Designing an antibody Fv against a bacterial HicB-like antitoxin

The starting design is an antibody Fv modelled against a bacterial protein containing a HicB-like antitoxin domain. Its heavy chain lies over the target's strands and an adjoining loop, while its light chain reaches from the strands onto a helix. All structures and binding effects here are computed, not measured, so they may be mistaken.

Target sequence: MMNSRHLQYNVIFRPEPEGGFTALVPSLAGCISFGKDLSKAKEMIIDAIQGYLASLQKHGEPIPSDDENFVSSISIPKSLKAHYA

Starting design: VH: DVQLQESGPSLVKPSQTLSLTCSVTGDSISLNFWSWIRKFPGNRLEYMGYVFFNGKKYYNPSLKSRISITRDTSKNQYYLDLNSVTTEDTATYYCANDFRFYWGQGTLVTVSA VL: DIVLTQSPATLSVTPGNSVSLSCRASQSVNQQLHWYQQKSHESPRLLIKYADTLASGIPSRFSGSGSGTDFTLSINSVETEDFGMYFCQQSYYRLRTFGGGTKLEIK

Modelled complex:
């Protein structure tokens, strides 16, 4: 059951070639963090979100949230080709 | 392999608008976020701003009245416009991607009468 | 604005010796502190990301440490190609800021 006093943020985790995960928050432009494993990356992005929101509040800027969003995956056949001119 | 390449004039007169282009190959500017950074004579680096993949932007408050960062996803390019330049805007300008830590080679822009 | 203070401003070293470069933040940046090397007429080159993670392709003689406000870049057994400028950069706050740099030069 979701607590209405919590803000929701979708996070993208990307594994790095050198190990670990970079995390970013699409709704918070520039909110990025990193952890050496997934658990650490989650911890670090939570901290970064909190710092980001504190900065928005200090400067009187609107606080975005992902409360009304959901994320899904859609499969696309590999036969698609992209040509850039 | 991702490459970023700055282009634009090397000389701009005071009070004019400095306009630069960053051409990106090897990655889509519809993803990640893309920034402009400049290095003044004397080795001081200044972060100017960025455009995020969803179109949101952030500008350094010291430049906010003069700066615009835009993009053209069909050309895979993003742009810097800096209005009302003075000789204090003379710097090497870099486009960069802070998410993957890519940098262009830099372009020196001199502001002189 | 978050000020990053690098010290020393200039560091003279004989090749083969080890050195440490300091970066101090005016407020906590947790571990969102990155180290760059920049040689004359070149773009900045990432050495260390997120305080202590060696960037791809960087020799293991480079290492980083620290958290919060106090950060160190260490170079074990300096080589002649290591001379140049070194900058720290924070990405914890929306306005990213850079340190003033440390020049590493041959003694």
């Amino acid at each position: 059951m979701m607590n209405s006093r919590h803000l929701q943020y979708n996070v993208i985790f990307r594994p790095e070639p050198e190990g670990g995960f970079t995390a970013l928050v699409p709704s918070l432009a520039g909110c990025i963090s990193f952890g050496k494993d997934l658990s650490k990356a989650k911890e670090m992005i939570i901290d970064a979100i909190q710092g980001y929101l504190a900065s928005l509040q200090k400067h009187g800027e609107p606080i975005p949230s992902d409360d009304e969003n959901f994320v899904s995956s859609i499969s696309i056949p590999k036969s698609l080709k992209a040509h850039y001119a | 392999d991702v490459q970023l390449q700055e282009s634009g004039p090397s000389l701009v007169k005071p009070s004019q608008t400095l306009s630069l282009t960053c051409s990106v190959t090897g990655d889509s500017i519809s993803l990640n976020f893309w920034s402009w950074i400049r290095k003044f004579p004397g080795n001081r680096l200044e972060y100017m701003g960025y455009v995020f993949f969803n179109g949101k932007k952030y500008y350094n408050p010291s430049l906010k009245s003069r700066i615009s960062i835009t993009r053209d996803t069909s050309k895979n390019q993003y742009y810097l416009d800096l209005n009302s330049v003075t000789t204090e805007d003379t710097a090497t300008y870099y486009c960069a991607n802070d998410f993957r830590f890519y940098w262009g080679q830099g372009t020196l822009v001199t502001v002189s009468a | 604005d978050i000020v990053l203070t690098q010290s020393p401003a200039t560091l003279s070293v004989t090749p083969g010796n080890s050195v440490s470069l300091s970066c101090r933040a005016s407020q906590s940046v947790n571990q969102q502190l990155h180290w760059y090397q920049q040689k004359s007429h070149e773009s900045p080159r990432l050495l260390i990301k997120y305080a202590d993670t060696l960037a791809s392709g960087i020799p293991s003689r480079f290492s980083g440490s620290g958290s919060g406000t106090d950060f160190t870049l260490s170079i074990n057994s300096v080589e002649t190609e290591d001379f140049g400028m070194y900058f720290c950069q924070q990405s914890y706050y929306r306005l990213r800021t850079f340190g003033g740099g440390t020049k590493l030069e041959i003694k």

Binder residues carry H: or L: for the heavy or light chain, and residues without a prefix belong to the target. Numbering runs sequentially along each chain, not by an antibody scheme.

Heavy-chain aromatics cover L24, P26, A29, G30 and I32, a largely nonpolar patch. The light chain meets S33 and F34 on a strand and M44, D47, G51 and Y52 on the helix, with salt bridges to E18, K36 and E61. Each candidate is made from the working design, the best so far, and compared with it.

1. H:F99I, in CDR-H3, is predicted to boost binding. The phenylalanine touches R14, T22, L24 and I32, whereas isoleucine keeps only I32. Meanwhile H:F33 gains contact with G30, and H:F52 with V25. The smaller side chain may let its neighbours settle closer, though the contacts do not clearly explain the gain. This becomes the working design.

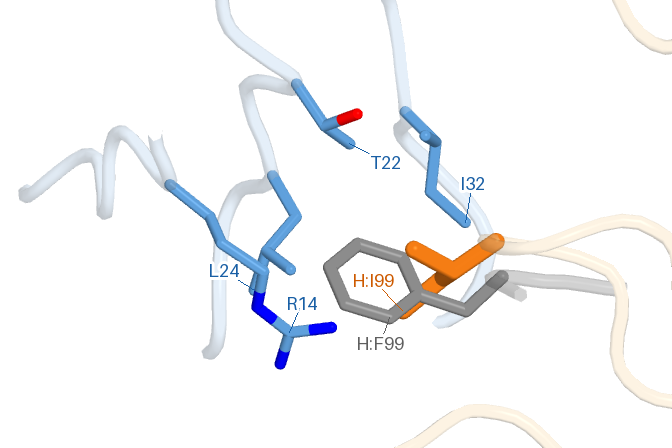
H:F99I with the target's R14, T22, L24 and I32; in the close-ups, old side chains are gray, new ones orange and target residues blue. Dashes in these pictures mark polar contacts in a single prediction; a bond that most other predictions lack is treated as absent in the text.

2. With H:Y50R, in CDR-H2, the modelled interaction gets much weaker. Tyrosine lies against A29 and G30 and hydrogen-bonds to the A29 backbone. The arginine candidate has no reliably predicted placement, so its contacts cannot be described. A flexible, charged chain is probably a poor replacement for a flat ring on this small, uncharged loop. Tyrosine stays.

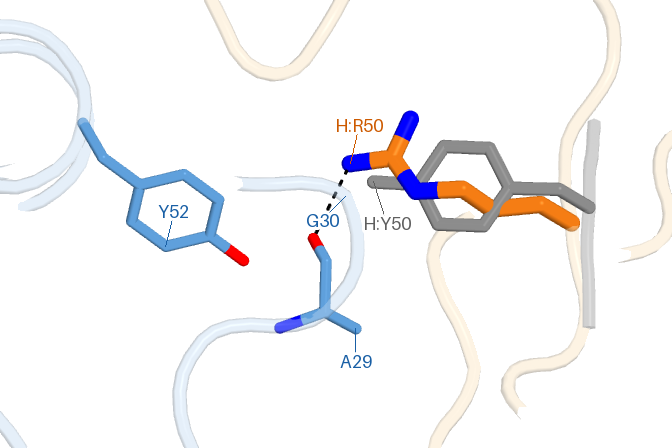
H:Y50R with the target's A29, G30 and Y52.

3. H:F52W, also in CDR-H2, ranks higher. Phenylalanine contacts V25, P26 and A29. Tryptophan gives up V25 but spans L24, P26, A29, G30 and I32, and hydrogen-bonds to the P26 backbone. H:N54 loses its own bond to that backbone, and L:R96 stops packing against G30. The indole plausibly suits this spot because it combines a broad nonpolar face with an NH for an exposed carbonyl. The substitution is carried forward.

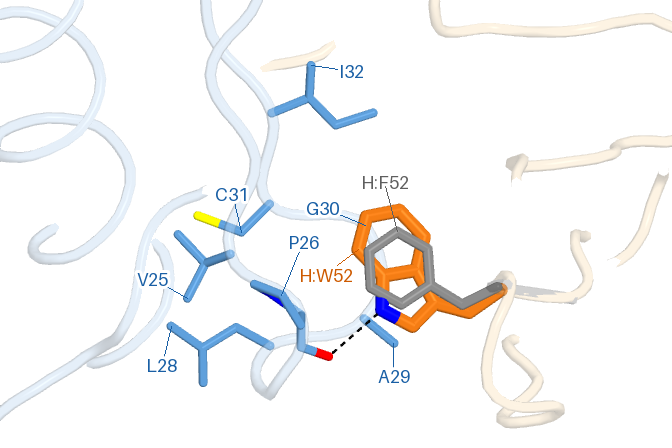
H:F52W with the target's V25, P26, L28, A29, G30, C31 and I32.

4. L:Q32H+L:Y92R is predicted to boost binding greatly. In CDR-L1, the glutamine touches S33 and bonds to the I32 backbone; histidine instead hydrogen-bonds to both S33 and D47 and rests against M44 and A48, linking strand and helix. In CDR-L3, arginine keeps the tyrosine's packing on D47 and G51 but replaces its hydrogen bonds to D47 with a salt bridge.

Nearby, L:Q31 gains a hydrogen bond to K40, L:Y50 reaches M44 and L:Y93 meets G51. Surrounding an acidic residue with a donor and a positive charge makes chemical sense, but this candidate cannot divide the credit between the substitutions. Both enter the working design.

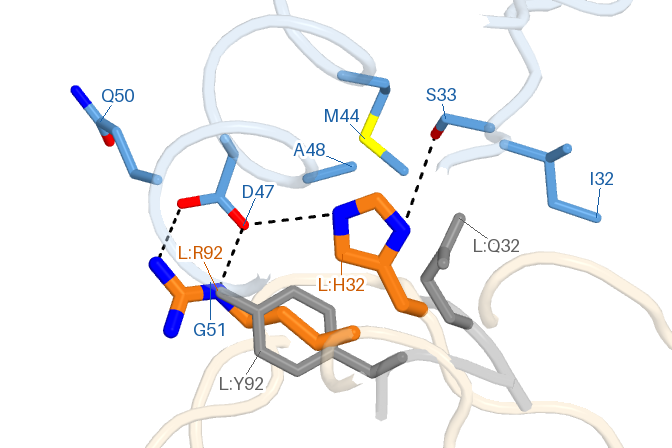
L:Q32H+L:Y92R with the target's I32, S33, M44, D47, A48, Q50 and G51.

5. L:T53V, in CDR-L2, leaves the ranking essentially unchanged. Valine has nearly the shape of threonine and touches the same F34 and K36, so the hydroxyl appears dispensable. The neighbouring salt bridge from L:D52 to K36 disappears at no evident cost. The working design keeps threonine.

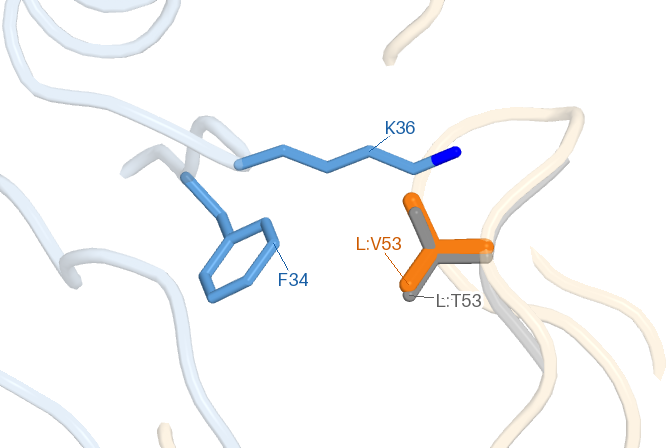
L:T53V with the target's F34 and K36.

6. L:T53Q also ranks about level. The longer, polar glutamine retains F34 but loses threonine's contact with K36, and the L:D52 salt bridge again drops out. Together with valine, this suggests a tolerant position at the edge of the interface. It is not adopted.

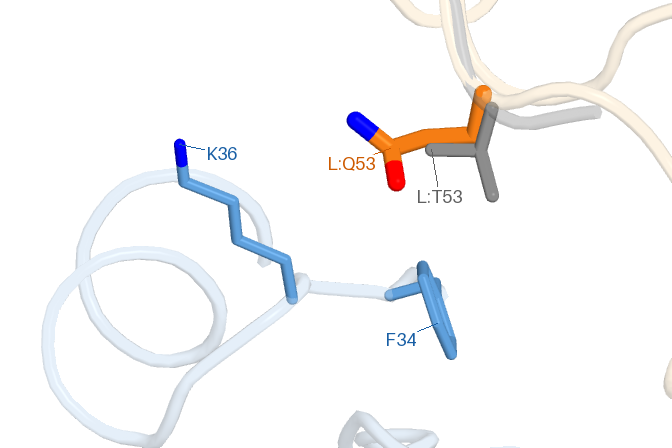
L:T53Q with the target's F34 and K36.

7. For H:F33L, in CDR-H1, predicted binding holds steady. Leucine covers G30 and I32 just as phenylalanine does, and H:N32 picks up a hydrogen bond to R14. Nonpolar bulk seems sufficient here, aromatic or not. Phenylalanine remains.

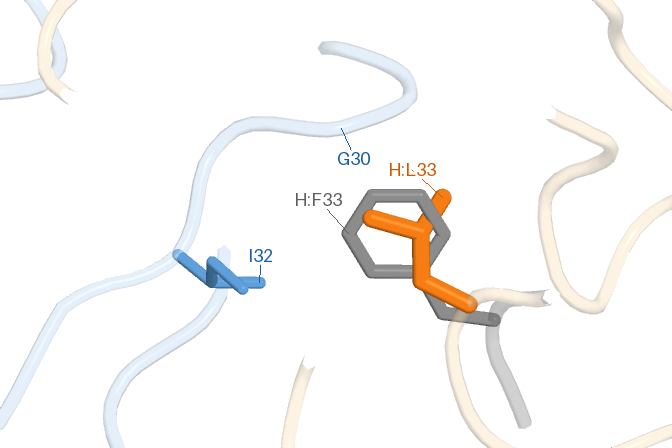
H:F33L with the target's G30 and I32.

8. H:L31D+H:F53Y makes no appreciable difference to the modelled interaction. The CDR-H1 leucine only grazes R14, and aspartate finds no lasting contact, even with that positive charge nearby. In CDR-H2, tyrosine keeps the phenylalanine's contact with P26 but loses L24. Neither substitution is kept.

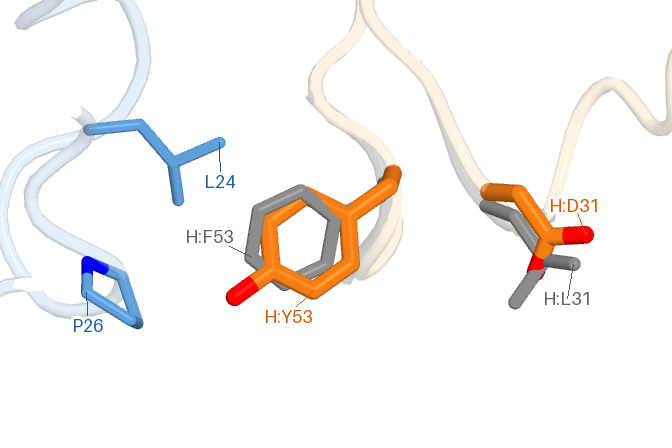
H:L31D+H:F53Y with the target's L24 and P26.

9. H:S30T ranks about the same. Neither serine nor threonine at this CDR-H1 position makes consistent contact with the target, so the added methyl presumably has nothing to pack against. The working design is unchanged.

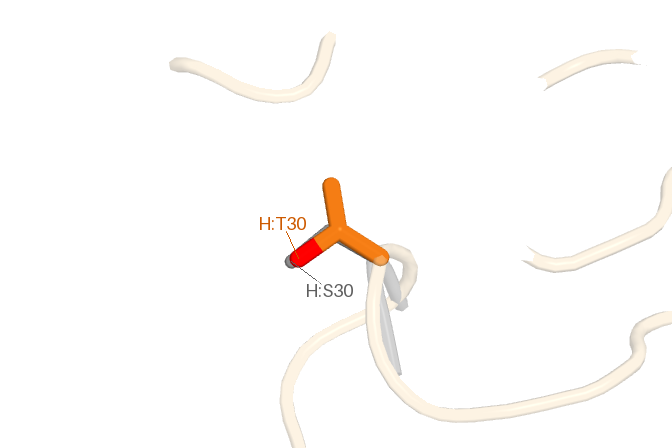
H:S30T, with no target residue close enough to be drawn.

10. L:Y50H+L:R94H is predicted to diminish binding sharply. In CDR-L2, histidine keeps the tyrosine's contacts with S33 and F34 but no longer reaches M44. In CDR-L3, arginine lies along Y52 and L56, hydrogen-bonds to S55 and forms a salt bridge with E61. Its replacement still touches Y52 and makes hydrogen bonds to Y52, S55 and the A29 backbone, but loses L56 and E61.

Histidine is shorter than either original and mostly neutral, so lost reach and charge are plausible causes, although either substitution could be responsible. The new hydrogen bonds do not appear to compensate, and the pair is dropped.

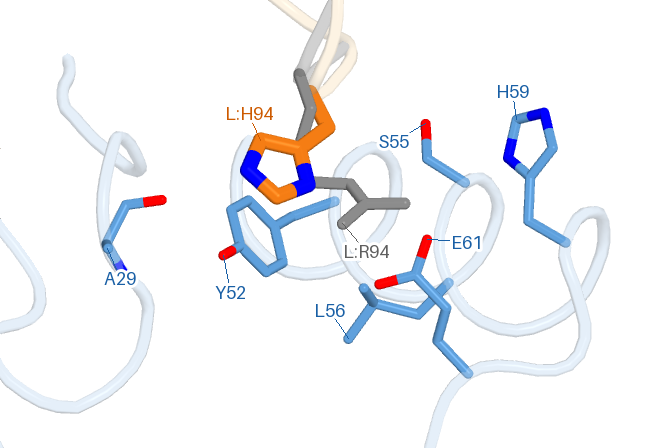
L:R94H with the target's A29, Y52, S55, L56, H59 and E61.

11. With H:D98P+L:R94K, the modelled interaction is about as strong as before. Aspartate and proline alike only brush I32 from CDR-H3. Lysine preserves the arginine's contacts with Y52 and L56 and its salt bridge to E61, and still bonds to S55, now through backbone. This fits the idea that L:94 needs length and positive charge more than arginine specifically. The pair is not carried forward.

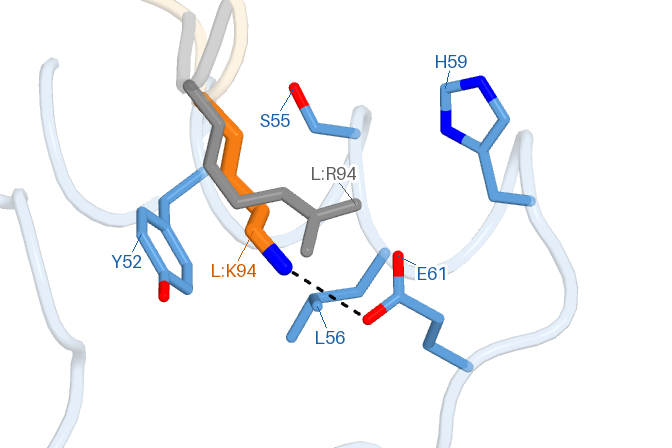
L:R94K with the target's Y52, S55, L56, H59 and E61.

12. L:L95P, in CDR-L3, is neutral in the predictions. Neither residue holds a contact with the target. Next door, L:R94 loses L56, gains a hydrogen bond to Y52 and switches to a backbone bond with S55. The loop seems to absorb the rigid proline by trading contacts. Leucine stays.

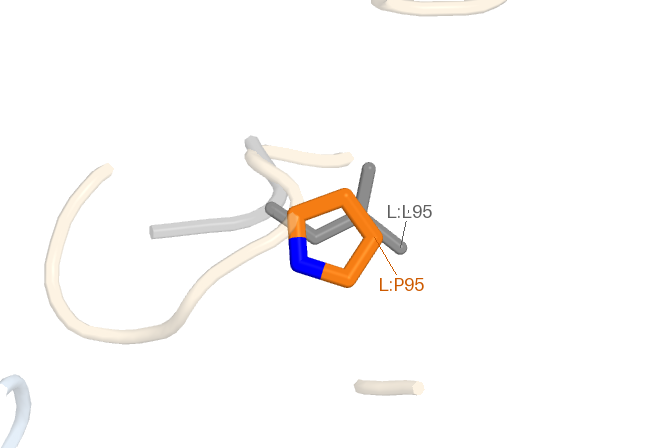
L:L95P, with no target residue near enough to show.

13. H:I99F, which reverses the first substitution, ranks about even. Phenylalanine regains R14, T22 and L24 in addition to I32, with no predicted benefit. Isoleucine's earlier advantage may depend on its surroundings, which now include H:W52 on L24 and I32, but the contacts do not settle this. Isoleucine is retained.

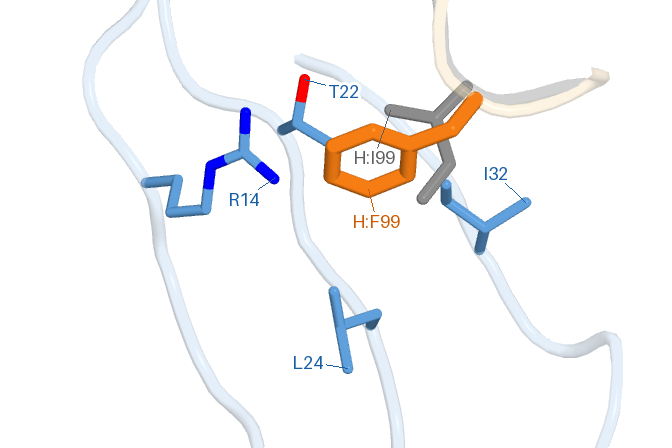
H:I99F with the target's R14, T22, L24 and I32.

14. L:D52L, in CDR-L2, has little effect on predicted binding. It removes the salt bridge with K36, and leucine makes no stable contact in its place. This agrees with both L:53 candidates: the ion pair seems to contribute little, perhaps because water competes for it. Aspartate stays.

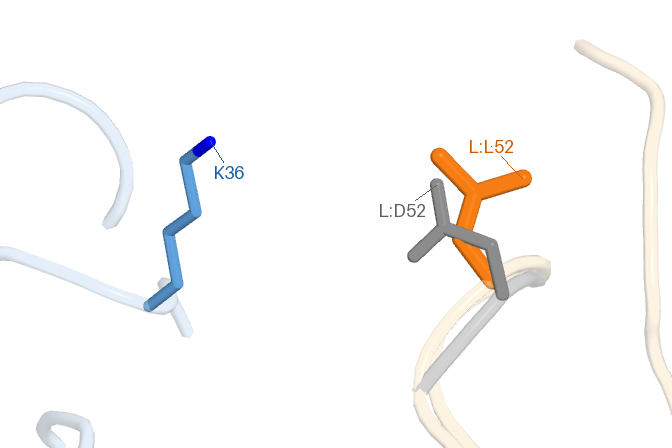
L:D52L with the target's K36.

15. L:N30H, in CDR-L1, ranks neither higher nor lower. Histidine still lies against D47 but hydrogen-bonds to E43, where asparagine bonds to D47. Elsewhere, H:W52 loses its packing on P26. Exchanging one acidic partner for another looks like an even trade, and asparagine is kept.

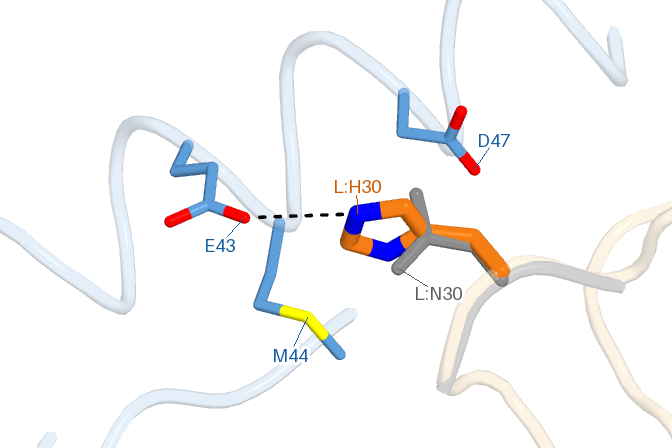
L:N30H with the target's E43, M44 and D47.

16. With L:R92M, the modelled interaction gets weaker. Methionine is long but uncharged: it still touches D47, but the salt bridge and the G51 contact go, as does the hydrogen bond from L:H32 to D47. This single change shows that the arginine matters in the working design, probably through its charge and by supporting the network around D47. Arginine stays.

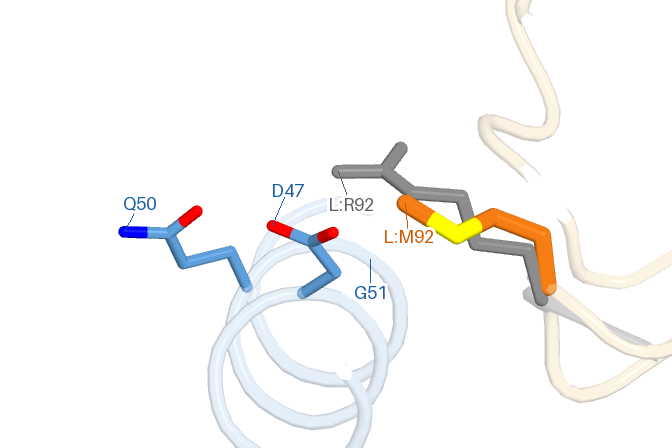
L:R92M with the target's D47, Q50 and G51.

17. H:F53Y, this time alone, leaves predicted binding about where it was. Tyrosine again holds P26 and gives up L24, while H:W52 loses its packing on P26. The added hydroxyl finds no hydrogen-bond partner on the target and seems to offer nothing. Phenylalanine remains.

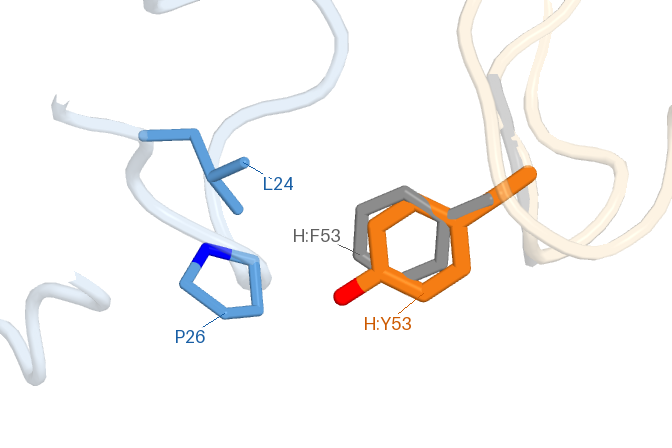
H:F53Y with the target's L24 and P26.

18. L:Y50W is predicted to diminish binding. Tryptophan keeps S33 and F34 and adds I32, but loses the tyrosine's contact with M44. L:K49 also loses F34, and L:T53 loses both F34 and K36. The larger ring may push its neighbours off the strand. The histidine tried here also misses M44, which hints that tyrosine has the right reach, and it is kept.

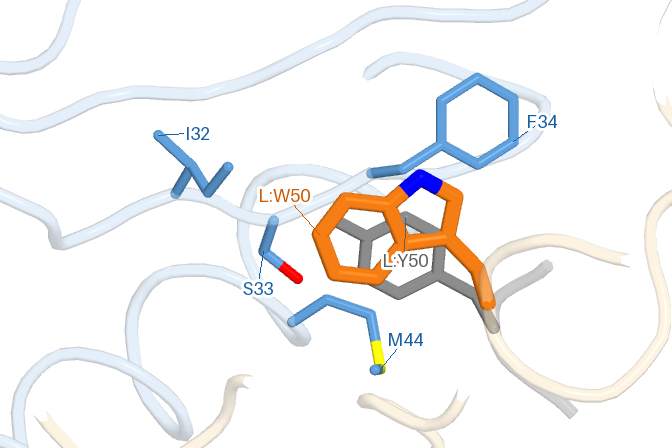
L:Y50W with the target's I32, S33, F34 and M44.

The best design overall is candidate 4, carrying H:F99I+H:F52W+L:Q32H+L:Y92R. It ranks far higher than the starting design, and its interface is predicted with confidence.

Final design: VH: DVQLQESGPSLVKPSQTLSLTCSVTGDSISLNFWSWIRKFPGNRLEYMGYVWFNGKKYYNPSLKSRISITRDTSKNQYYLDLNSVTTEDTATYYCANDIRFYWGQGTLVTVSA VL: DIVLTQSPATLSVTPGNSVSLSCRASQSVNQHLHWYQQKSHESPRLLIKYADTLASGIPSRFSGSGSGTDFTLSINSVETEDFGMYFCQQSRYRLRTFGGGTKLEIK

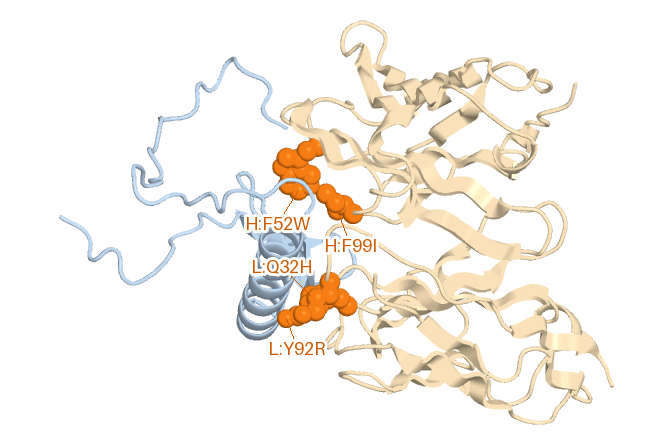
The whole final complex, with the target pale blue, the binder pale orange and side chains that differ from the start as orange spheres.

On the patch from L24 to I32, the predictions favor aromatics that can also bond to the target's backbone: tyrosine at H:50 and tryptophan at H:52. Nonpolar residues fill in around them, with phenylalanine or leucine at H:33 and isoleucine or, in the final setting, phenylalanine at H:99.

On the helix, they favor arginine at L:92 against D47, alongside histidine at L:32, whose separate contribution is untested. Tyrosine at L:50 spans F34 and M44, and a long positive side chain at L:94, arginine or apparently lysine, reaches E61. The salt bridge to K36 looks optional, and H:30, L:30, L:53 and L:95 tolerate the changes tried.

The predictions argue against arginine at H:50, removing the charge at L:92, enlarging L:50 to tryptophan, and placing histidine at both L:50 and L:94.